Scientist: An aspartate sits between cysteines in an exposed loop of our target, a ferredoxin from Actinomycetota, and an 85-residue minibinder is placed against it.

The target sequence is: MPYVIAQPCVDVKDKACVDECPVDCIYEGSRSLYINPNECVDCGACEPVCPTEAIFYEDDLPDEWAWYKDAAVSFFAEVGDFGGASAHGPIGHDPEQVAALPPQNQD

The starting binder is: DPFNEKFVEKIVDIQLKISIKLAYKILGKDEKKLRNFIKKVKEKAKKIKETSRKPLKNGEKKKVIKILIHSFIDNMRSLIKIKNQ

Modelled complex:
Amino acid sequence: MPYVIAQPCVDVKDKACVDECPVDCIYEGSRSLYINPNECVDCGACEPVCPTEAIFYEDDLPDEWAWYKDAAVSFFAEVGDFGGASAHGPIGHDPEQVAALPPQNQD
Amino acid sequence: DPFNEKFVEKIVDIQLKISIKLAYKILGKDEKKLRNFIKKVKEKAKKIKETSRKPLKNGEKKKVIKILIHSFIDNMRSLIKIKNQ
Repeated sequence: MPYVIAQPCVDVKDKACVDECPVDCIYEGSRSLYINPNECVDCGACEPVCPTEAIFYEDDLPDEWAWYKDAAVSFFAEVGDFGGASAHGPIGHDPEQVAALPPQNQD
Repeated sequence: DPFNEKFVEKIVDIQLKISIKLAYKILGKDEKKLRNFIKKVKEKAKKIKETSRKPLKNGEKKKVIKILIHSFIDNMRSLIKIKNQ
């Protein structure tokens, strides 16, 4: 079961987790970051460095944010299954469920 | 070079045994929490072994070492989190 990035990352994208991932499986979309579940090795290195506490082991994901697992799956189904995030830079896409969220950093 | 697939699998198995032994000591009175933790660490160990069998681009030993260290730390942090629930 992979780690999942949830709502506290949306419209923040701190990216400290990107530098910590030993398999380079954390990709940048337009509004959020996405962990590729096919590449994640469940090491947990990304979780403690996230300043907004946005990253959860899948089984620990709060029920209100459970859909972020499906959002990550949709992201990679829509943009392709890459072999390393550092080679691609920002992808300029979000899955529909994230794209439909209201702005998270509005007054 | 001592860093090969068999050495990595041996380290993963040692880490797994330690994690399970500590789980019994810390969680032994909660069978559901114990079973769920053991399932998690066994699944993780399988993933890490599978990753170490694939050709690594650039042949980076440092990536494998980082995975092993962080994986074990994550097991210990998971036990502490479960204990405090």

How do they meet?

Colleague: Every structure and outcome here is a computed prediction, with nothing measured experimentally. That aspartate is target D42. Binder helix 2 lies along D42, V41 and Y57, while helix 3 covers target P22 and C43 and reaches the acidic E20, E47 and D60.

Scientist: What does the binder edit S71M do?

Colleague: It ranks worse than the start. S71, on helix 3, only grazes target C43, and the mutant cannot be placed reliably. Methionine may be too large for a spot so near that loop.

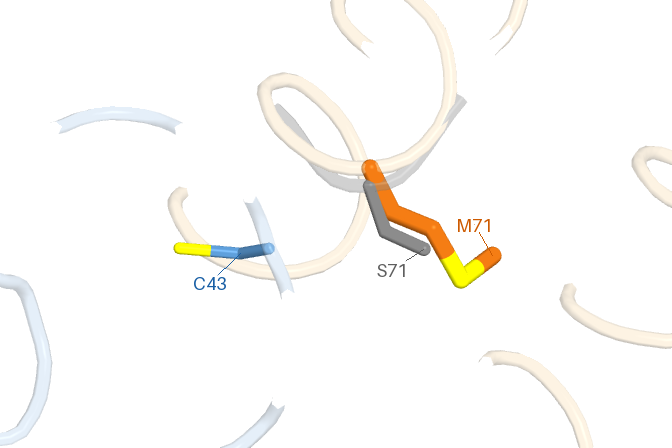
S71M beside target C43, with the old side chain gray, the new one orange and target residues blue. Here and below, any dashes link polar atoms that lie close in one sampled model; the description keeps to bonds found in a majority of the models.

Scientist: And K44N, on helix 2?

Colleague: Computed binding goes down, so the start stays. K44 rests against target D42 and hydrogen-bonds to its backbone. The mutant's pose is uncertain, but a short, neutral asparagine probably cannot reach as lysine does.

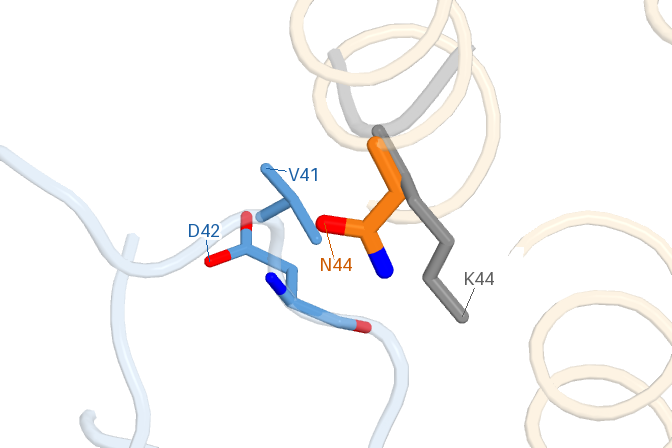
K44N laid onto the earlier design's pose, near target V41 and D42.

Scientist: What about K40R, one turn away?

Colleague: Predicted affinity rises sharply, making this the best design so far. Lysine lay against target Y57; arginine keeps that contact and adds a hydrogen bond to target Y3. Its flat, donor-rich tip seems suited to these tyrosines. Elsewhere, binder I67 loses contact with target V41, and binder D74 no longer sits near the like charge of target E47.

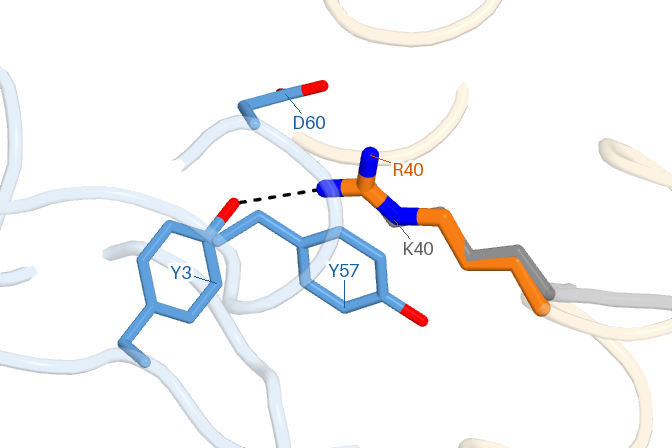
K40R with target Y3, Y57 and D60.

Scientist: Building on that, how does K63Y+I67L+D74R fare?

Colleague: It ranks far worse. On helix 3, K63 and I67 touched target P22, the former only faintly, while D74 hydrogen-bonded to target Y3 and lay against C43 and G44. Arginine might crowd that loop, but no dependable pose emerges and the edits cannot be separated.

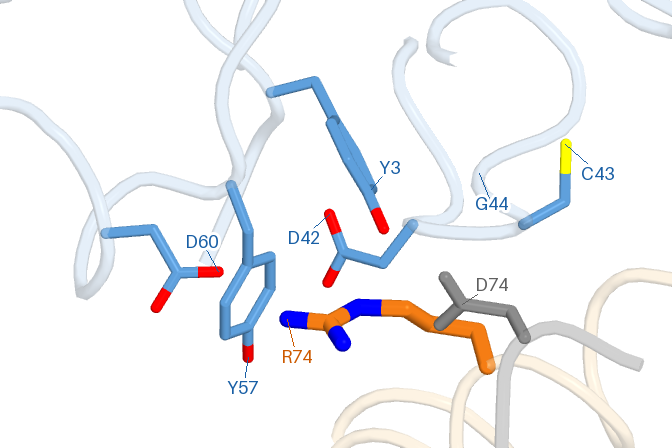
D74R with target Y3, D42, C43 and G44.

Scientist: And R40E+I48A+K81V?

Colleague: That is a much poorer predicted binder, with no trustworthy placement. It replaces the arginine at the target's tyrosines, shortens I48 beside target V41, and removes the lysine that formed salt bridges with target E47 and D60. Losing positive charge plausibly hurts against so acidic a surface.

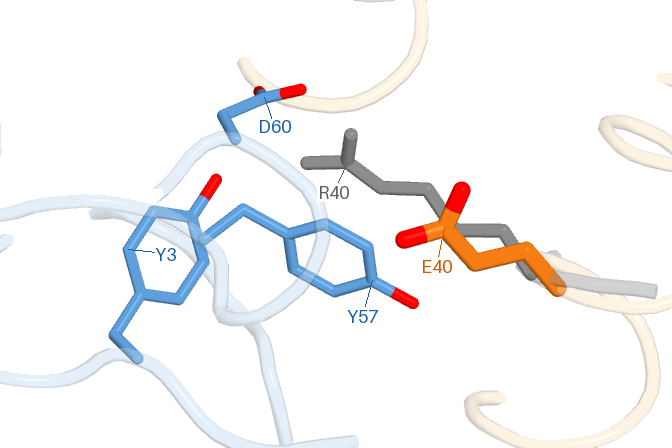
R40E laid onto the earlier design's pose, near target Y3, Y57 and D60.

Scientist: What does R40E do alone?

Colleague: Computed binding drops steeply here too, and the pose is again unresolved. Glutamate lacks arginine's hydrogen-bond donors and may be repelled by nearby target D60. This edit suffices for a large loss, which leaves the effects of I48A and K81V unknown.

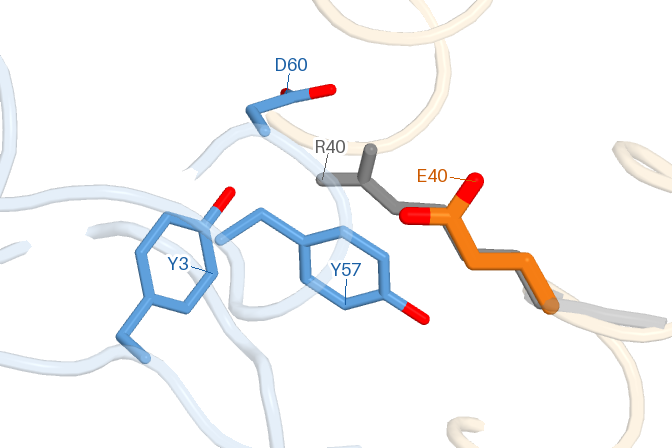
R40E alone, overlaid on the earlier design's pose, with target Y3, Y57 and D60.

Scientist: How about N36R+P55L+H70A?

Colleague: This mutant ranks better, and its edits join K40R in the best design so far. On helix 2, N36 had no lasting contact, whereas R36 forms salt bridges with target D59 and D60 and hydrogen-bonds to the D59 backbone. Position 55 has no steady partner either way. A70, on helix 3, touches target C43 and A45 as histidine did. Binder T51 gains contact with target V41, while binder R77 leaves target P48. The new charge pairing is a likely contributor, though no mutant isolates it.

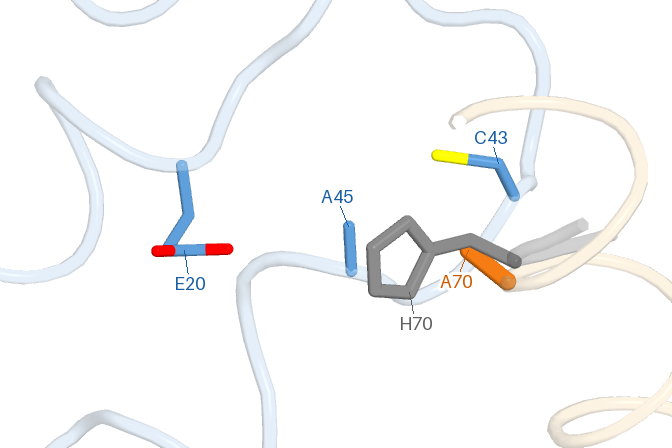
H70A with target E20, C43 and A45.

Scientist: What happens with K44R?

Colleague: Predicted affinity falls a long way. Arginine still lies against target D42 and bonds to its backbone, and binder S71 settles against target C43. However, binder R40 loses its bond to target Y3, and binder I48 and K66 lose packing against target V41 and E20, respectively. The broader tip may unsettle its neighbours despite keeping the charge.

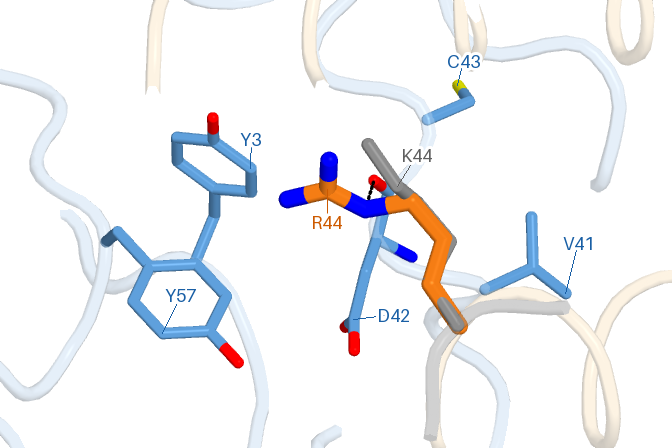
K44R with target Y3, V41, D42, C43 and Y57.

Scientist: And K47A+K66I+S71Q?

Colleague: It ranks far below the best design so far. K47 on helix 2 paired with target D42, and K66 on helix 3 with target E20. Neither replacement can form a salt bridge, and glutamine adds bulk near target C43. Any of these could matter, since the mutant finds no clear pose.

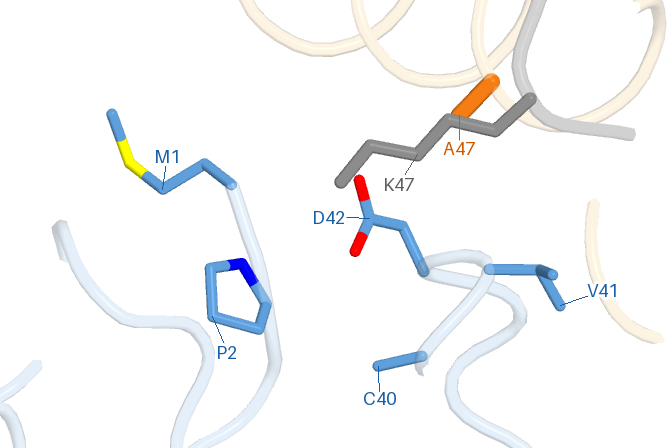
K47A with target C40, V41 and D42.

Scientist: How does R40W compare?

Colleague: Computed binding goes down heavily. Tryptophan contacts target M1 and Y57 and hydrogen-bonds to D42 and Y57, but gives up the bond to Y3. Salt bridges from binder R36 to target D60 and binder K81 to target E47 also vanish. A large ring apparently cannot replace arginine's combination of shape and charge.

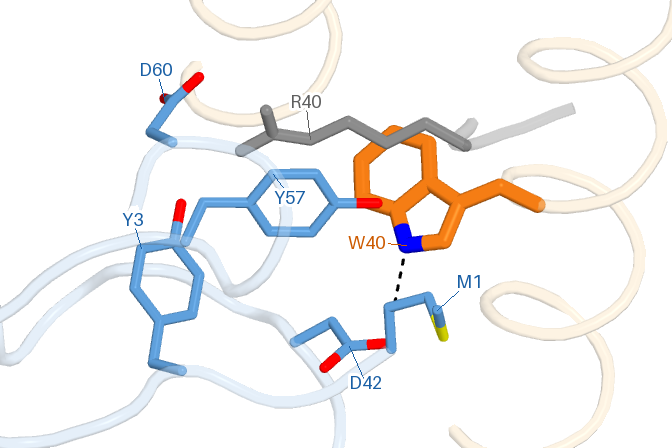
R40W with target M1, Y3, D42, Y57 and D60.

Scientist: What of K47Q+D74S+Q85I?

Colleague: It is a far poorer predicted binder. Q47 loses the salt bridge to target D42 and only skims that loop. S74 still bonds to target Y3 but no longer covers C43 and G44, and the binder's terminal residue loses its faint contact with target D60. New bonds elsewhere, including binder R40 to target D42, evidently do not compensate.

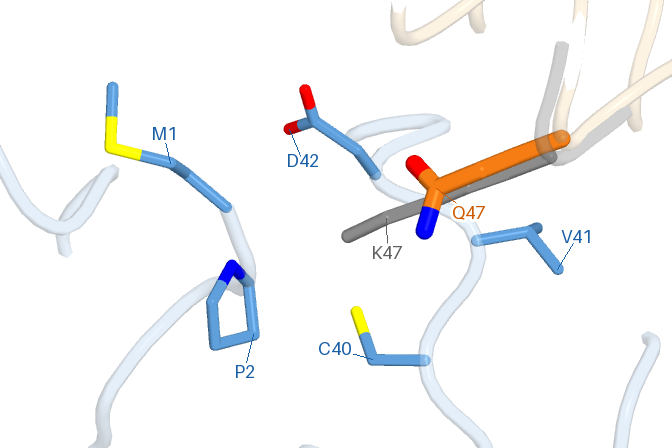
K47Q with target M1, C40, V41 and D42.

Scientist: And K44L+K63M+Q85R?

Colleague: Predicted affinity falls sharply, and the binder's placement is uncertain. K63 and Q85 only brushed target P22 and D60, whereas K44 lay against target D42. Leucine beside that acid is a reasonable suspect, given the single edits at 44, but it is not isolated here.

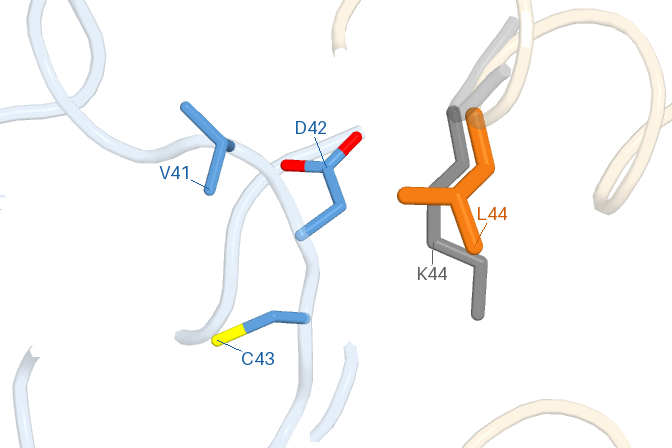
K44L with target V41, D42 and C43.

Scientist: What does E43I+I67Y+D74Y give?

Colleague: A mutant that ranks far worse, without a reliable pose. E43 on helix 2 bonded to the backbone of target M1, I67 touched target P22, and D74 fitted against target Y3, C43 and G44. The tyrosines may be too bulky for this face of helix 3.

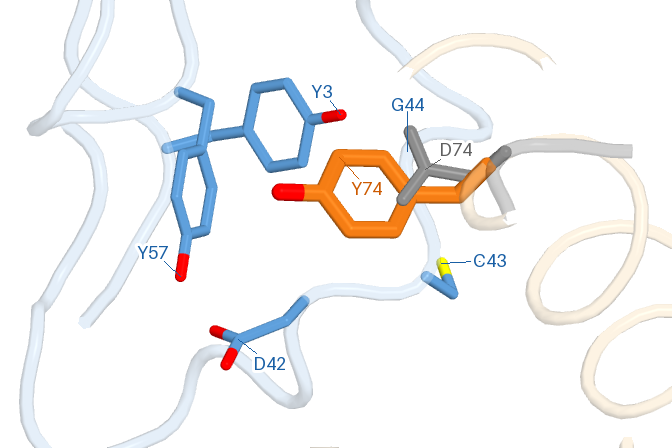
D74Y laid onto the earlier design's pose, near target Y3, C43 and G44.

Scientist: And E43D+E50I+S71A?

Colleague: Computed binding goes up, so this becomes the best design so far. The shorter D43 gives up the bond to target M1 but also withdraws a negative charge from target D42. A71 nestles against target C43, which serine only grazed. Position 50 has no stable contact before or after, and binder K81 loses its salt bridge to target E47. Less repulsion, closer packing or both could explain the gain.

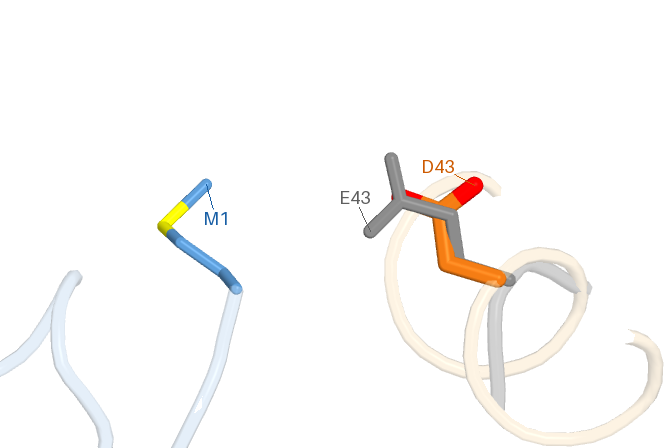
E43D with target M1.

Scientist: From there, what does D74T do?

Colleague: It ranks far worse. Threonine still touches target C43 and G44, but hydrogen-bonds to the C43 backbone instead of Y3. Binder R40 also loses Y3, and binder I48 leaves target V41, although binder R77 and K81 regain target P48 and E47. This suggests that D74 and R40 hold the tyrosine cooperatively.

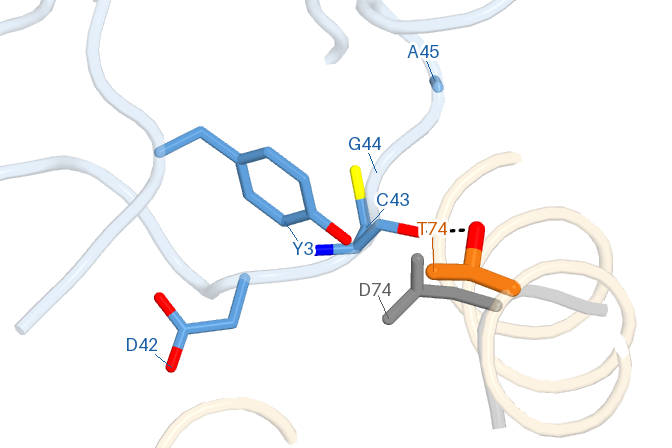
D74T with target Y3, C43 and G44.

Scientist: How about K44E+A71I+K81Y?

Colleague: Predicted affinity drops greatly. E44 puts a negative charge beside target D42 and loses the backbone bond. I71 still contacts target C43, while Y81 touches target D60 without lysine's salt bridge. Binder R36 and R40 also lose their pairings with target D59 and D60, respectively. Poorer charge matching is a plausible cause.

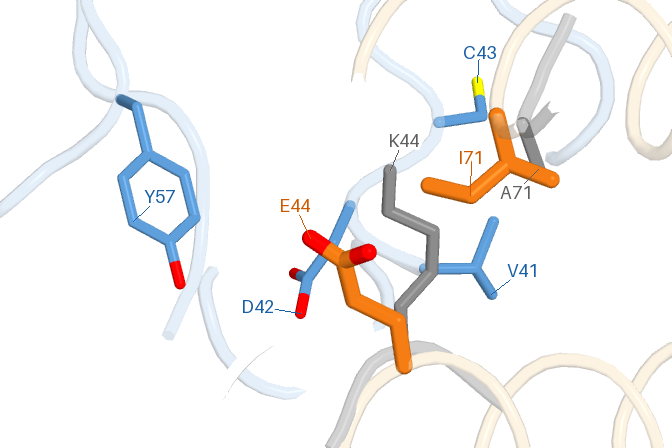
K44E+A71I with target V41, D42, C43 and Y57.

Scientist: And T51F+K66M+R77F?

Colleague: That makes a much poorer predicted binder. F51, on helix 2, reaches target V23 as well as V41. But M66 loses the salt bridge and backbone bond to target E20, and F77 loses the salt bridge arginine had to target E47. The extra hydrophobic contact seems too little to offset those losses.

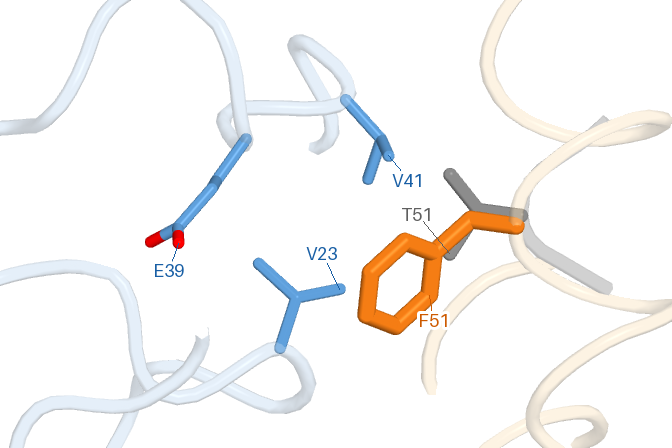
T51F with target V23, E39 and V41.

Scientist: Which design comes out best overall?

Colleague: The one carrying N36R+K40R+E43D+E50I+P55L+H70A+S71A. It ranks far better than the start, and its predicted interface is confident.

Its sequence is: DPFNEKFVEKIVDIQLKISIKLAYKILGKDEKKLRRFIKRVKDKAKKIKITSRKLLKNGEKKKVIKILIAAFIDNMRSLIKIKNQ

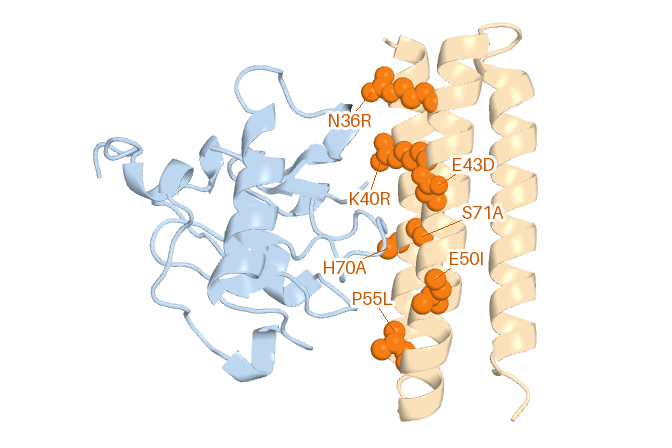
The final complex, with the target pale blue, the binder pale orange and side chains that differ from the start as orange spheres.

Scientist: So what does this target want from a binder?

Colleague: The predictions favor positive charges around a closely fitted centre. Single edits give the clearest preferences: arginine at binder position 40 against target Y3 and Y57, aspartate at 74 sharing Y3, and lysine at 44 against target D42.

Combined edits and modelled contacts suggest the rest. Binder R36, K47, K66, R77 and K81 meet the target's acids at D59, D42, E20, E47 and D60, respectively. Binder I48 and T51 cover target V41, binder I67 covers target P22, and small alanines at 70 and 71 fit against target C43.

The predictions disfavor acids at binder positions 40 and 44, bulk at 71 and 74, and trading salt bridges for hydrophobic side chains. Even similar replacements, such as arginine at 44 or threonine at 74, are best avoided: each keeps its local packing in the model while disrupting hydrogen bonding to target Y3.